# Antibody contacts along a strand and helix of a NADAR family protein

The target is a NADAR family protein from the Terrabacteria group, or possibly one domain of it: MGRDRSRPLRPDWGEVKEDAMRRALAAKFAAHPDLRVLLLSTGSEEIVENAPGDFYWGAGRDGTGKNRLGALLMELRAALQTGG

The starting binder is an antibody Fv with a heavy and a light chain: VH: EVQLVQSGAEVKKPGASVKVSCEASGYIFTIFLMNWVRQATGQGPEWMGWMSPLSGSTGYAQKFQGRVTLTGDTSISTAYMELSSLRSEDTAVYYCARGPGMLGNIIIRVKPLWGRGTLVTVSS VL: DIVMTQSPSILSASVGDRVTITCRASQTIIRDLAWYQQKPAEAPKLLIYKRSTLASGVPSRFSGSGSGTEFTLTISSLQPDDFGIYYCQQESPYVWNFGQGTKVEIK

Predicted starting complex, target first:
């Protein structure tokens, strides 16, 4: 469920999109302890989604993409390290 | 401690094969690619190929295609490089080196980690 | 295949000099670029990875920079321990390619 203020293009679309992904990732890792172990085993290393055609969620063909999926995974990893 | 421990030096005759082992410890062996690199005296390092311990997939440098076989045994966290039809030009130090982690489309960018090398001498 | 070309091939320098080694790639590097130092009869030692990240235990006089097809290793003040051969190495999804090396020697 997004924000209730409507318009042709929501000014907060990027925040809504990423919040939905955060919830999906949190649920996935909560349901799969082996995935949590794997995620935590990466320590503080950089995580990259290798999606040549996706410059927002992934690194894109030339590695210049925003890698927002990788960033959210690293965010989740950090939360799990501090929360136990 | 993260380590790559390689098998000892080998002396081989032309036409033989050699199989070098590389035992990994201190990290999850299956999710990181293993690379193999060789270096002959007076020359630069030469990449031979990569192997995924998780899937068994490999990719070889063109120069070694058909002669090199890269494998792994996940039960003992060990990677292997086998080079066949040896020639005197294959005399070199052979290194294993940990590459990036690969889980489907996810890449884990790690500091490269190298074994200490295995000298293979091919002489008649 | 990506060809990595280093320049110069041989660099004569004095202790205290600022030294710059260039590595040019035949194609844009999309993942990682690393720099190694090698002393005679030793394995290559990692200096820089991820283009500019200093490896643990490497002195701060070493730095890496660059993007696209051109990358540099800089030694701000050359020390006696820094003489040797330097290699660049690219990493793109699955392939590694090394430069031919730059020998840094005493002038």
């Amino acid at each position: 469920m997004g924000r209730d203020r409507s318009r042709p293009l929501r000014p907060d679309w990027g925040e809504v999109k990423e919040d939905a992904m955060r919830r999906a990732l949190a649920a996935k890792f909560a349901a799969h302890p082996d995935l949590r172990v794997l995620l935590l085993s990466t320590g503080s290393e950089e995580i990259v989604e290798n999606a040549p055609g996706d410059f927002y969620w992934g690194a894109g063909r030339d590695g210049t993409g925003k890698n927002r999926l990788g960033a959210l995974l690293m965010e989740l990893r950090a939360a799990l390290q501090t929360g136990g | 401690e993260v380590q790559l421990v390689q098998s000892g030096a080998e002396v081989k005759k032309p036409g033989a094969s050699v199989k070098v082992s590389c035992e990994a410890s201190g990290y999850i062996f299956t999710i990181f690619l293993m690379n193999w690199v060789r270096q002959a005296t007076g020359q630069g390092p030469e990449w031979m190929g990569w192997m995924s311990p998780l899937s068994g997939s490999t990719g070889y440098a063109q120069k070694f295609q058909g002669r090199v076989t890269l494998t792994g045994d996940t039960s003992i966290s060990t990677a292997y490089m086998e080079l066949s039809s040896l020639r005197s030009e294959d005399t070199a130090v052979y290194y294993c080196a940990r590459g990036p982690g690969m889980l489907g489309n996810i890449i884990i960018r790690v500091k490269p980690l190298w074994g200490r090398g295995t000298l293979v001498t091919v002489s008649s | 295949d990506i060809v990595m070309t280093q320049s110069p091939s041989i660099l004569s320098a004095s202790v205290g000099d600022r030294v710059t080694i260039t590595c040019r790639a035949s194609q844009t590097i999309i993942r990682d670029l690393a720099w190694y130092q090698q002393k005679p009869a030793e394995a290559p030692k990692l200096l820089i990875y991820k283009r500019s990240t200093l490896a643990s235990g490497v002195p701060s006089r070493f730095s890496g920079s660059g993007s696209g097809t051109e990358f540099t290793l800089t030694i701000s003040s050359l020390q006696p321990d820094d003489f040797g051969i330097y290699y660049c190495q690219q990493e793109s999804p699955y392939v590694w390619n090394f430069g031919q090396g730059t020998k840094v020697e005493i002038k």

Numbering runs sequentially along each chain and follows no antibody scheme. Binder residues are marked heavy or light, and all others belong to the target. Every structure here is modeled, so each effect on binding is a prediction and not a measurement.

The site comprises a short strand (I47, V48, E49), its flanking loop residues (E45, E46, N50), a helical surface (L35, V37, L38, S41, T42, L69, L73) and a loop from R61 to G63. In the starting design, CDR-H3 runs alongside the strand, with heavy N105, I107 and R109 forming backbone hydrogen bonds to target N50, V48 and E46, respectively. Heavy I28 rests against S41, and light I30 against D62.

## CDR-H3 beside E45 and E46

Round 1 makes the substitution heavy R109Y, which is strongly disfavored by the calculation. The arginine lies against E46 and V48 and forms a salt bridge with E46, whereas the tyrosine variant cannot be placed reliably. Losing a positive charge beside the glutamate is a plausible cause.

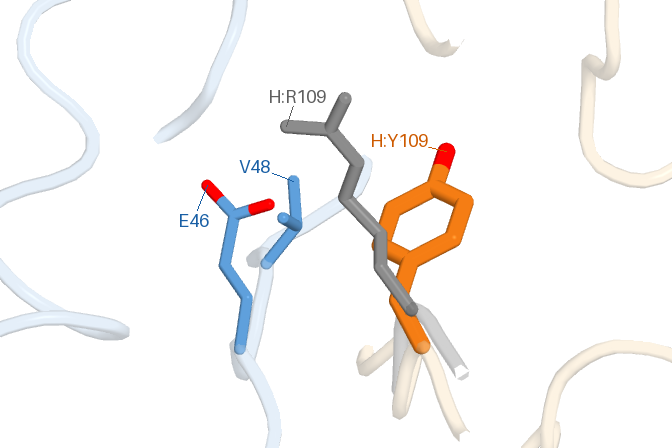
Heavy R109Y beside E46 and V48, with the old side chain in gray, the new one in orange and target residues in blue. Here and below, any dashes link polar atoms that lie close in one sampled model; the text goes by what most predictions agree on, which may be fewer bonds.

In round 2, heavy V110T raises predicted affinity. Valine simply rests against E45. Threonine, similar in shape but bearing a hydroxyl, keeps that contact and adds a hydrogen bond, while heavy I108 also comes to lie against E45. A small polar group appears to suit this acidic edge, and the substitution is carried forward.

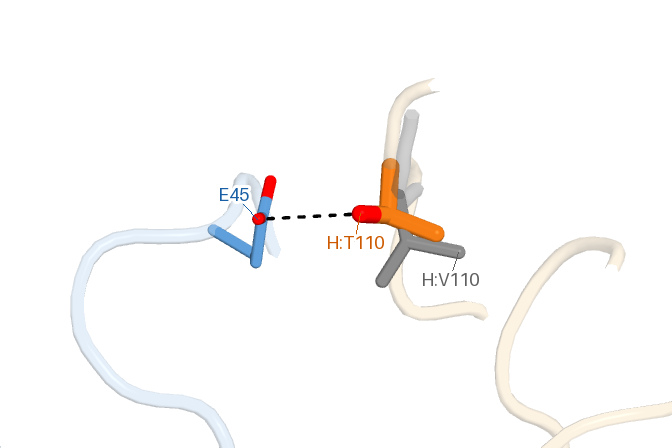
Heavy V110T next to target E45.

## The light chain near D62 and G63

Round 3 introduces light R31D in CDR-L1, and the design is predicted to bind more weakly. The arginine, which hydrogen-bonds to N50 in the starting model, only grazes G63 in the best design so far. Aspartate makes no lasting contact, and its negative charge may be unwelcome near an acidic site.

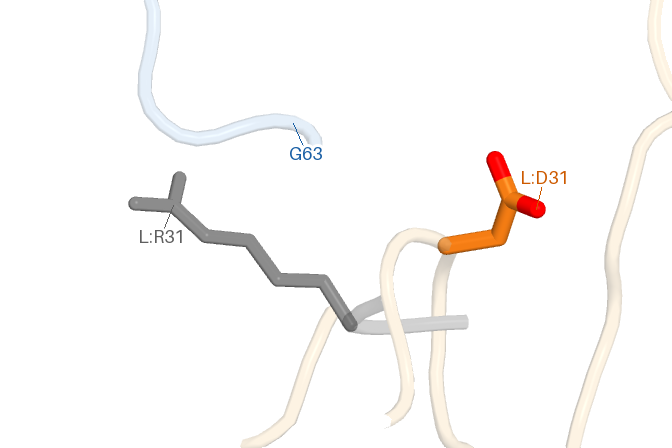
Light R31D near target G63.

With light I30G + R31K + R51A, the design of round 4 is much less likely to bind, by the model. Beforehand, light I30 sits against D62, light R31 skims G63 and light R51, in CDR-L2, has no stable target partner. Afterward, the complex has no dependable arrangement. Removing the isoleucine side chain could cost packing, but the effects cannot be separated.

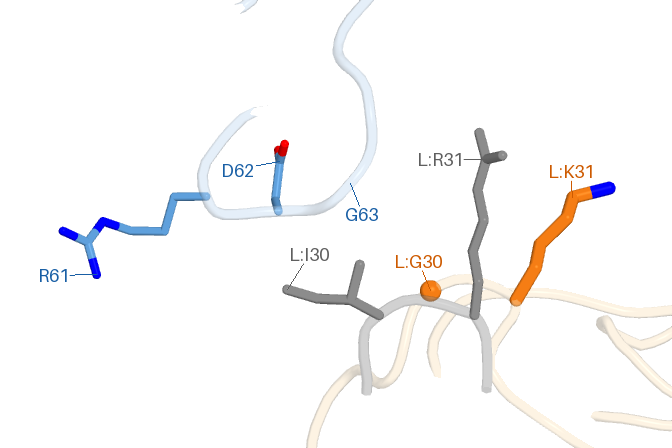
Light I30G + R31K with target R61, D62 and G63.

## The surroundings of L38 and E46

Round 5 combines heavy L103Y + heavy K111P + light R31K and is predicted to bind more tightly. In CDR-H3, heavy L103 and K111 make no steady contact, but the new tyrosine lies against L38 and the proline lightly meets E45. Light K31 trades a faint contact with G63 for one with E46. The aromatic ring covering a helical leucine is an attractive explanation, although it is not tested alone. The gain comes despite the loss of the hydrogen bond from heavy T110 to E45, and all three substitutions are kept.

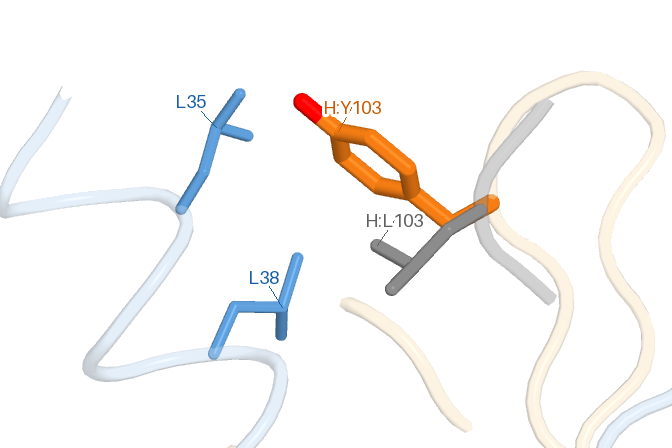
Heavy L103Y beside target L35 and L38.

Light K50E, in round 6, leaves predicted affinity far lower. This CDR-L2 lysine forms a salt bridge with E46, the glutamate also engaged by heavy R109. With the charge reversed, no credible complex emerges, probably because attraction has become repulsion.

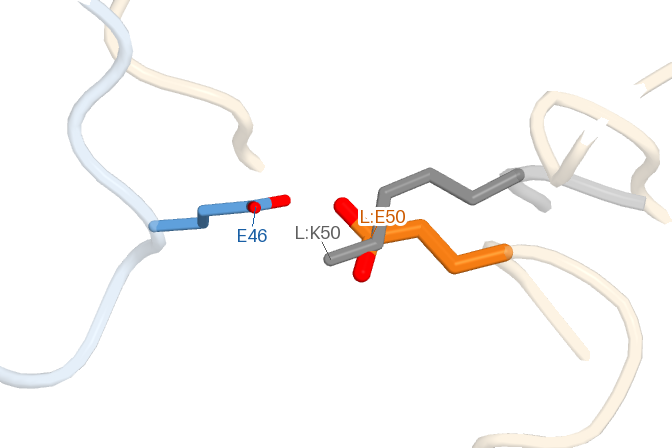
Light K50E near target E46.

Round 7 tests heavy R109Y + light I30L + light D32Y, a set the calculation heavily disfavors. Heavy Y109 retains the backbone bond to E46 and the contact with V48, but the salt bridge is gone. Light L30 meets G63 in place of D62. Light Y32, replacing an aspartate without steady contact, leans on E46 and hydrogen-bonds to it. These neutral contacts seem unable to make up for the charge pair, though the light substitutions may carry costs of their own.

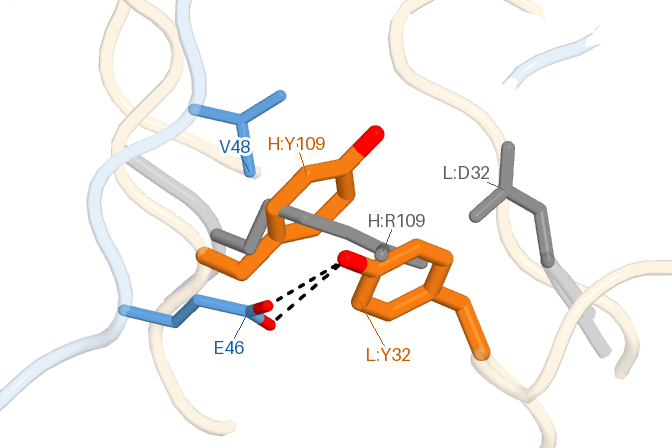
Heavy R109Y + light D32Y around target E46 and V48.

For round 8, heavy I31F + Y103I + P111H is predicted to bind much more weakly. Heavy I31, in CDR-H1, and heavy Y103 both rest on L38, while heavy P111 brushes E45. The variant has no trustworthy placement. Reshaping both partners of L38 may spoil their fit, but the histidine could also contribute.

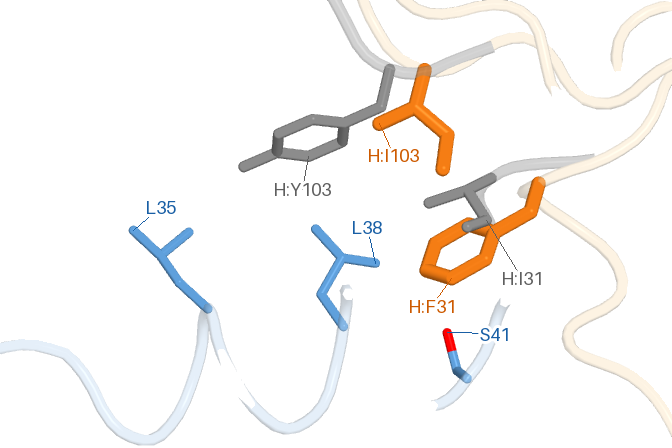
Heavy I31F + Y103I with target L35, L38 and S41.

Round 9 pairs heavy Y103W + R109T, and by the model binding becomes far less likely. The original residues hold L38 and the E46–V48 stretch, respectively, and the new complex is too uncertain to interpret. Loss of the salt bridge would fit the earlier replacements of heavy R109, leaving the effect of tryptophan unknown.

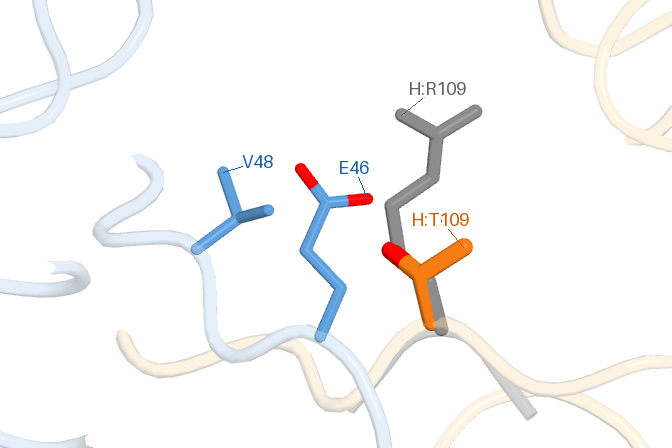
Heavy R109T beside target E46 and V48.

In round 10, heavy I31Y + light I30F sharply lowers predicted affinity. The isoleucines lie against L38 and D62, respectively, and with aromatic rings in their place the model settles on no clear binding mode. Either ring may be too bulky for its position.

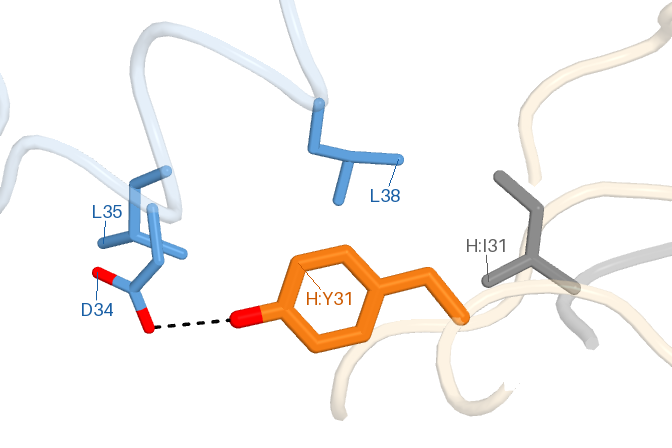
Heavy I31Y near target D34, L35 and L38.

## CDR-H3 along the strand

Round 11 makes heavy N105G, which the calculation strongly disfavors. Both asparagine and glycine form the backbone hydrogen bond to N50, so the contacts do not explain the result. One possibility is that glycine makes the loop too flexible to hold its paired shape.

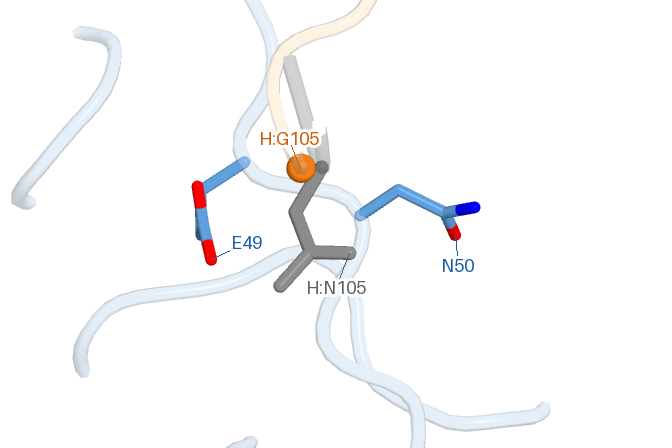
Heavy N105G next to target E49 and N50.

Heavy Y103I + N105H + I106H follows in round 12 and is predicted to bind far more weakly. The replaced residues cover L38, bond to the backbone of N50 and rest against E49, in that order. The variant cannot be positioned with confidence, and the damage could lie at the helix, the strand or both.

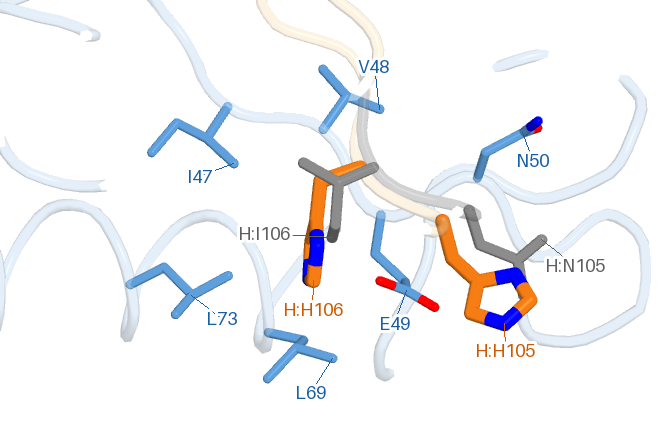
Heavy N105H + I106H with target I47 to N50, L69 and L73.

Round 13 brings heavy N105S + I106M + I107L, and predicted affinity is lower. The backbone bonds to N50 and V48 survive, and the serine adds a hydrogen bond to E49. Side-chain packing shifts from E49 to L73 at heavy 106, and from N50 to V48 at heavy 107. Nothing in these contacts clearly accounts for the decline, although β-branched isoleucines may better support an extended backbone.

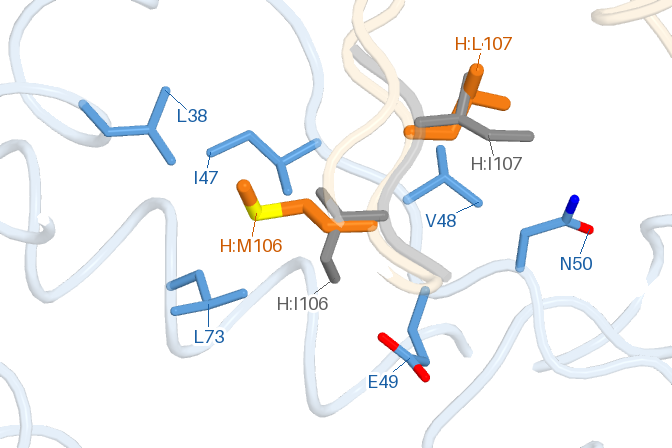
Heavy I106M + I107L among target L38, I47 to N50 and L73.

In round 14, heavy R109I is less likely to bind, by the model. Isoleucine preserves the backbone bond to E46 and the packing against E46 and V48, giving up only the salt bridge. The penalty is smaller than that of tyrosine in round 1, but this is the clearest indication that the charge itself matters.

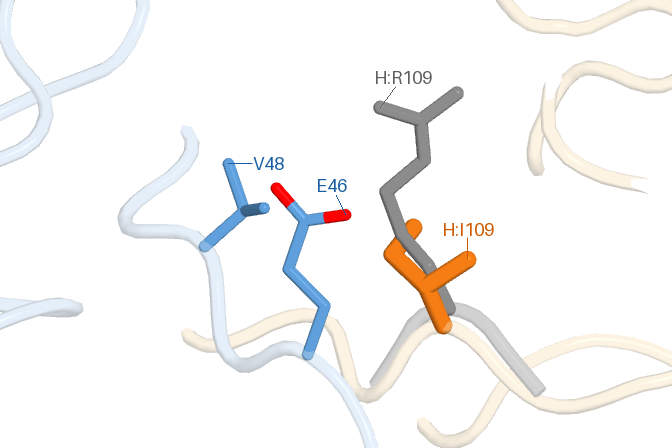
Heavy R109I beside target E46 and V48.

Round 15 joins heavy I31V + heavy N105T + light K50T and is disfavored by the calculation. Valine still meets L38, and heavy T105 adds a hydrogen bond to E49 while keeping its backbone bond to N50. Light T50, however, loses the salt bridge to E46 and finds no other stable contact. That loss is a plausible cause, in keeping with round 6. The design from round 5 remains the best design so far.

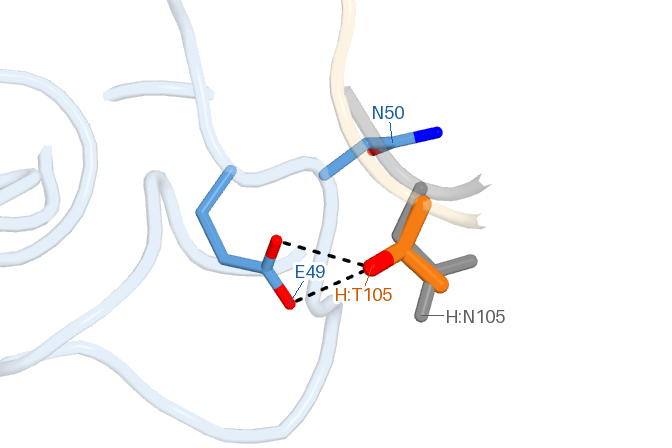
Heavy N105T next to target E49 and N50.

## CDR-H1 at S41 and T42

Round 16 makes heavy I31L + P100H, and predicted affinity is higher. Where isoleucine rests on L38, leucine spreads light contact across L38, S41 and T42. Heavy 100, in CDR-H3, has no steady contact as either proline or histidine. The contacts offer little explanation, and a change in loop shape may contribute. Both substitutions are retained.

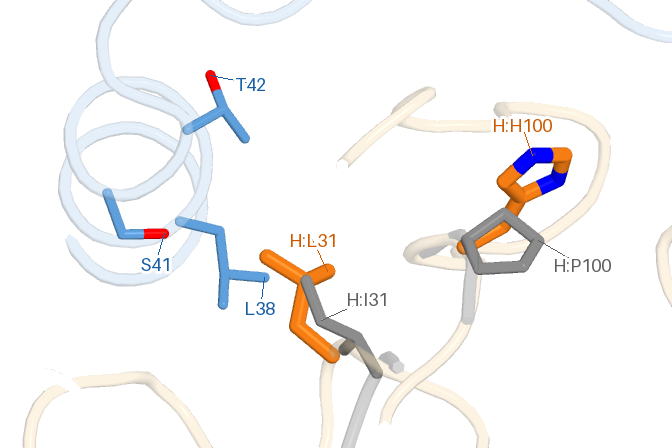
Heavy I31L + P100H with target L38, S41 and T42.

Heavy F32Y, in round 17, is favored by the calculation and is kept. Phenylalanine makes no lasting contact, whereas tyrosine just reaches S41 and T42. Its added hydroxyl may suit these small polar residues, although no hydrogen bond is seen.

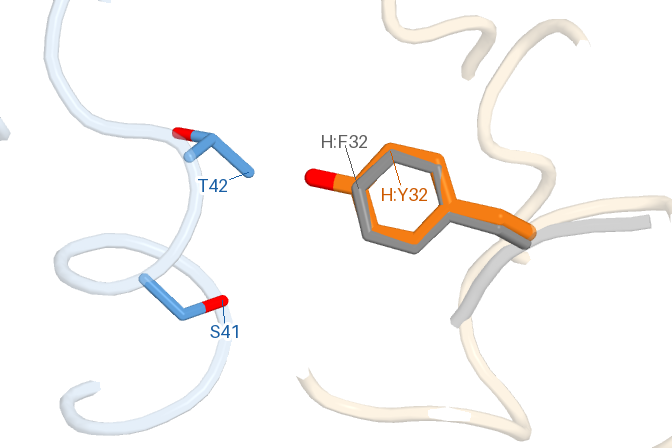
Heavy F32Y near target S41 and T42.

## The interface as a whole

The best design overall carries heavy I31L + F32Y + P100H + L103Y + V110T + K111P together with light R31K. It is predicted to bind much more tightly than the starting design, and its interface is modeled with confidence.

Its sequence is: VH: EVQLVQSGAEVKKPGASVKVSCEASGYIFTLYLMNWVRQATGQGPEWMGWMSPLSGSTGYAQKFQGRVTLTGDTSISTAYMELSSLRSEDTAVYYCARGHGMYGNIIIRTPPLWGRGTLVTVSS VL: DIVMTQSPSILSASVGDRVTITCRASQTIIKDLAWYQQKPAEAPKLLIYKRSTLASGVPSRFSGSGSGTEFTLTISSLQPDDFGIYYCQQESPYVWNFGQGTKVEIK

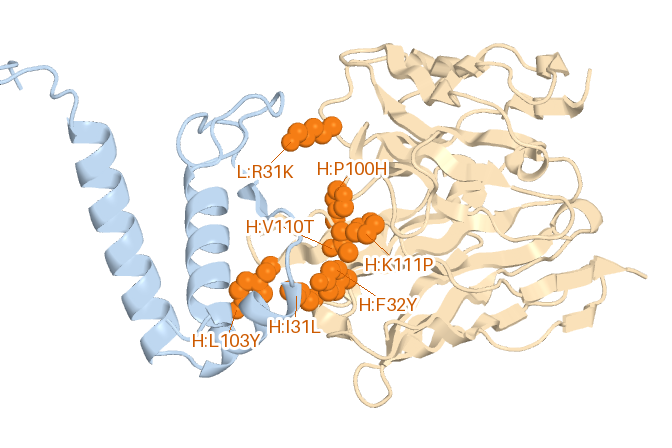
The final complex, with the target in pale blue, the binder in pale orange and side chains that differ from the start as orange spheres.

The predictions favor a CDR-H3 that pairs its backbone with N50, V48 and E46. Along this stretch they prefer asparagine at heavy 105 and isoleucines at heavy 106 and 107 over the alternatives tried, while the unvaried heavy I108 lies against T42. They also favor positive side chains around E46, supplied by heavy R109 and light K50.

On the helical surface, the favored design offers nonpolar and aromatic cover, with heavy Y103 over L35 and L38 and heavy I28 over L38 and S41. Light I30 holds the contact with D62. At the margins, modest changes that introduce a hydroxyl, as in heavy T110 and Y32, each raise predicted affinity.

The calculations argue against removing or reversing the charges that face E46, placing aspartate at light 31, or putting glycine at heavy 105. Less certainly, since these come only in combinations, they disfavor aromatic rings at heavy 31, isoleucine at heavy 103 and replacements of light I30. An extra hydrogen bond is not enough to raise predicted affinity in the variants that also give up a salt bridge to E46.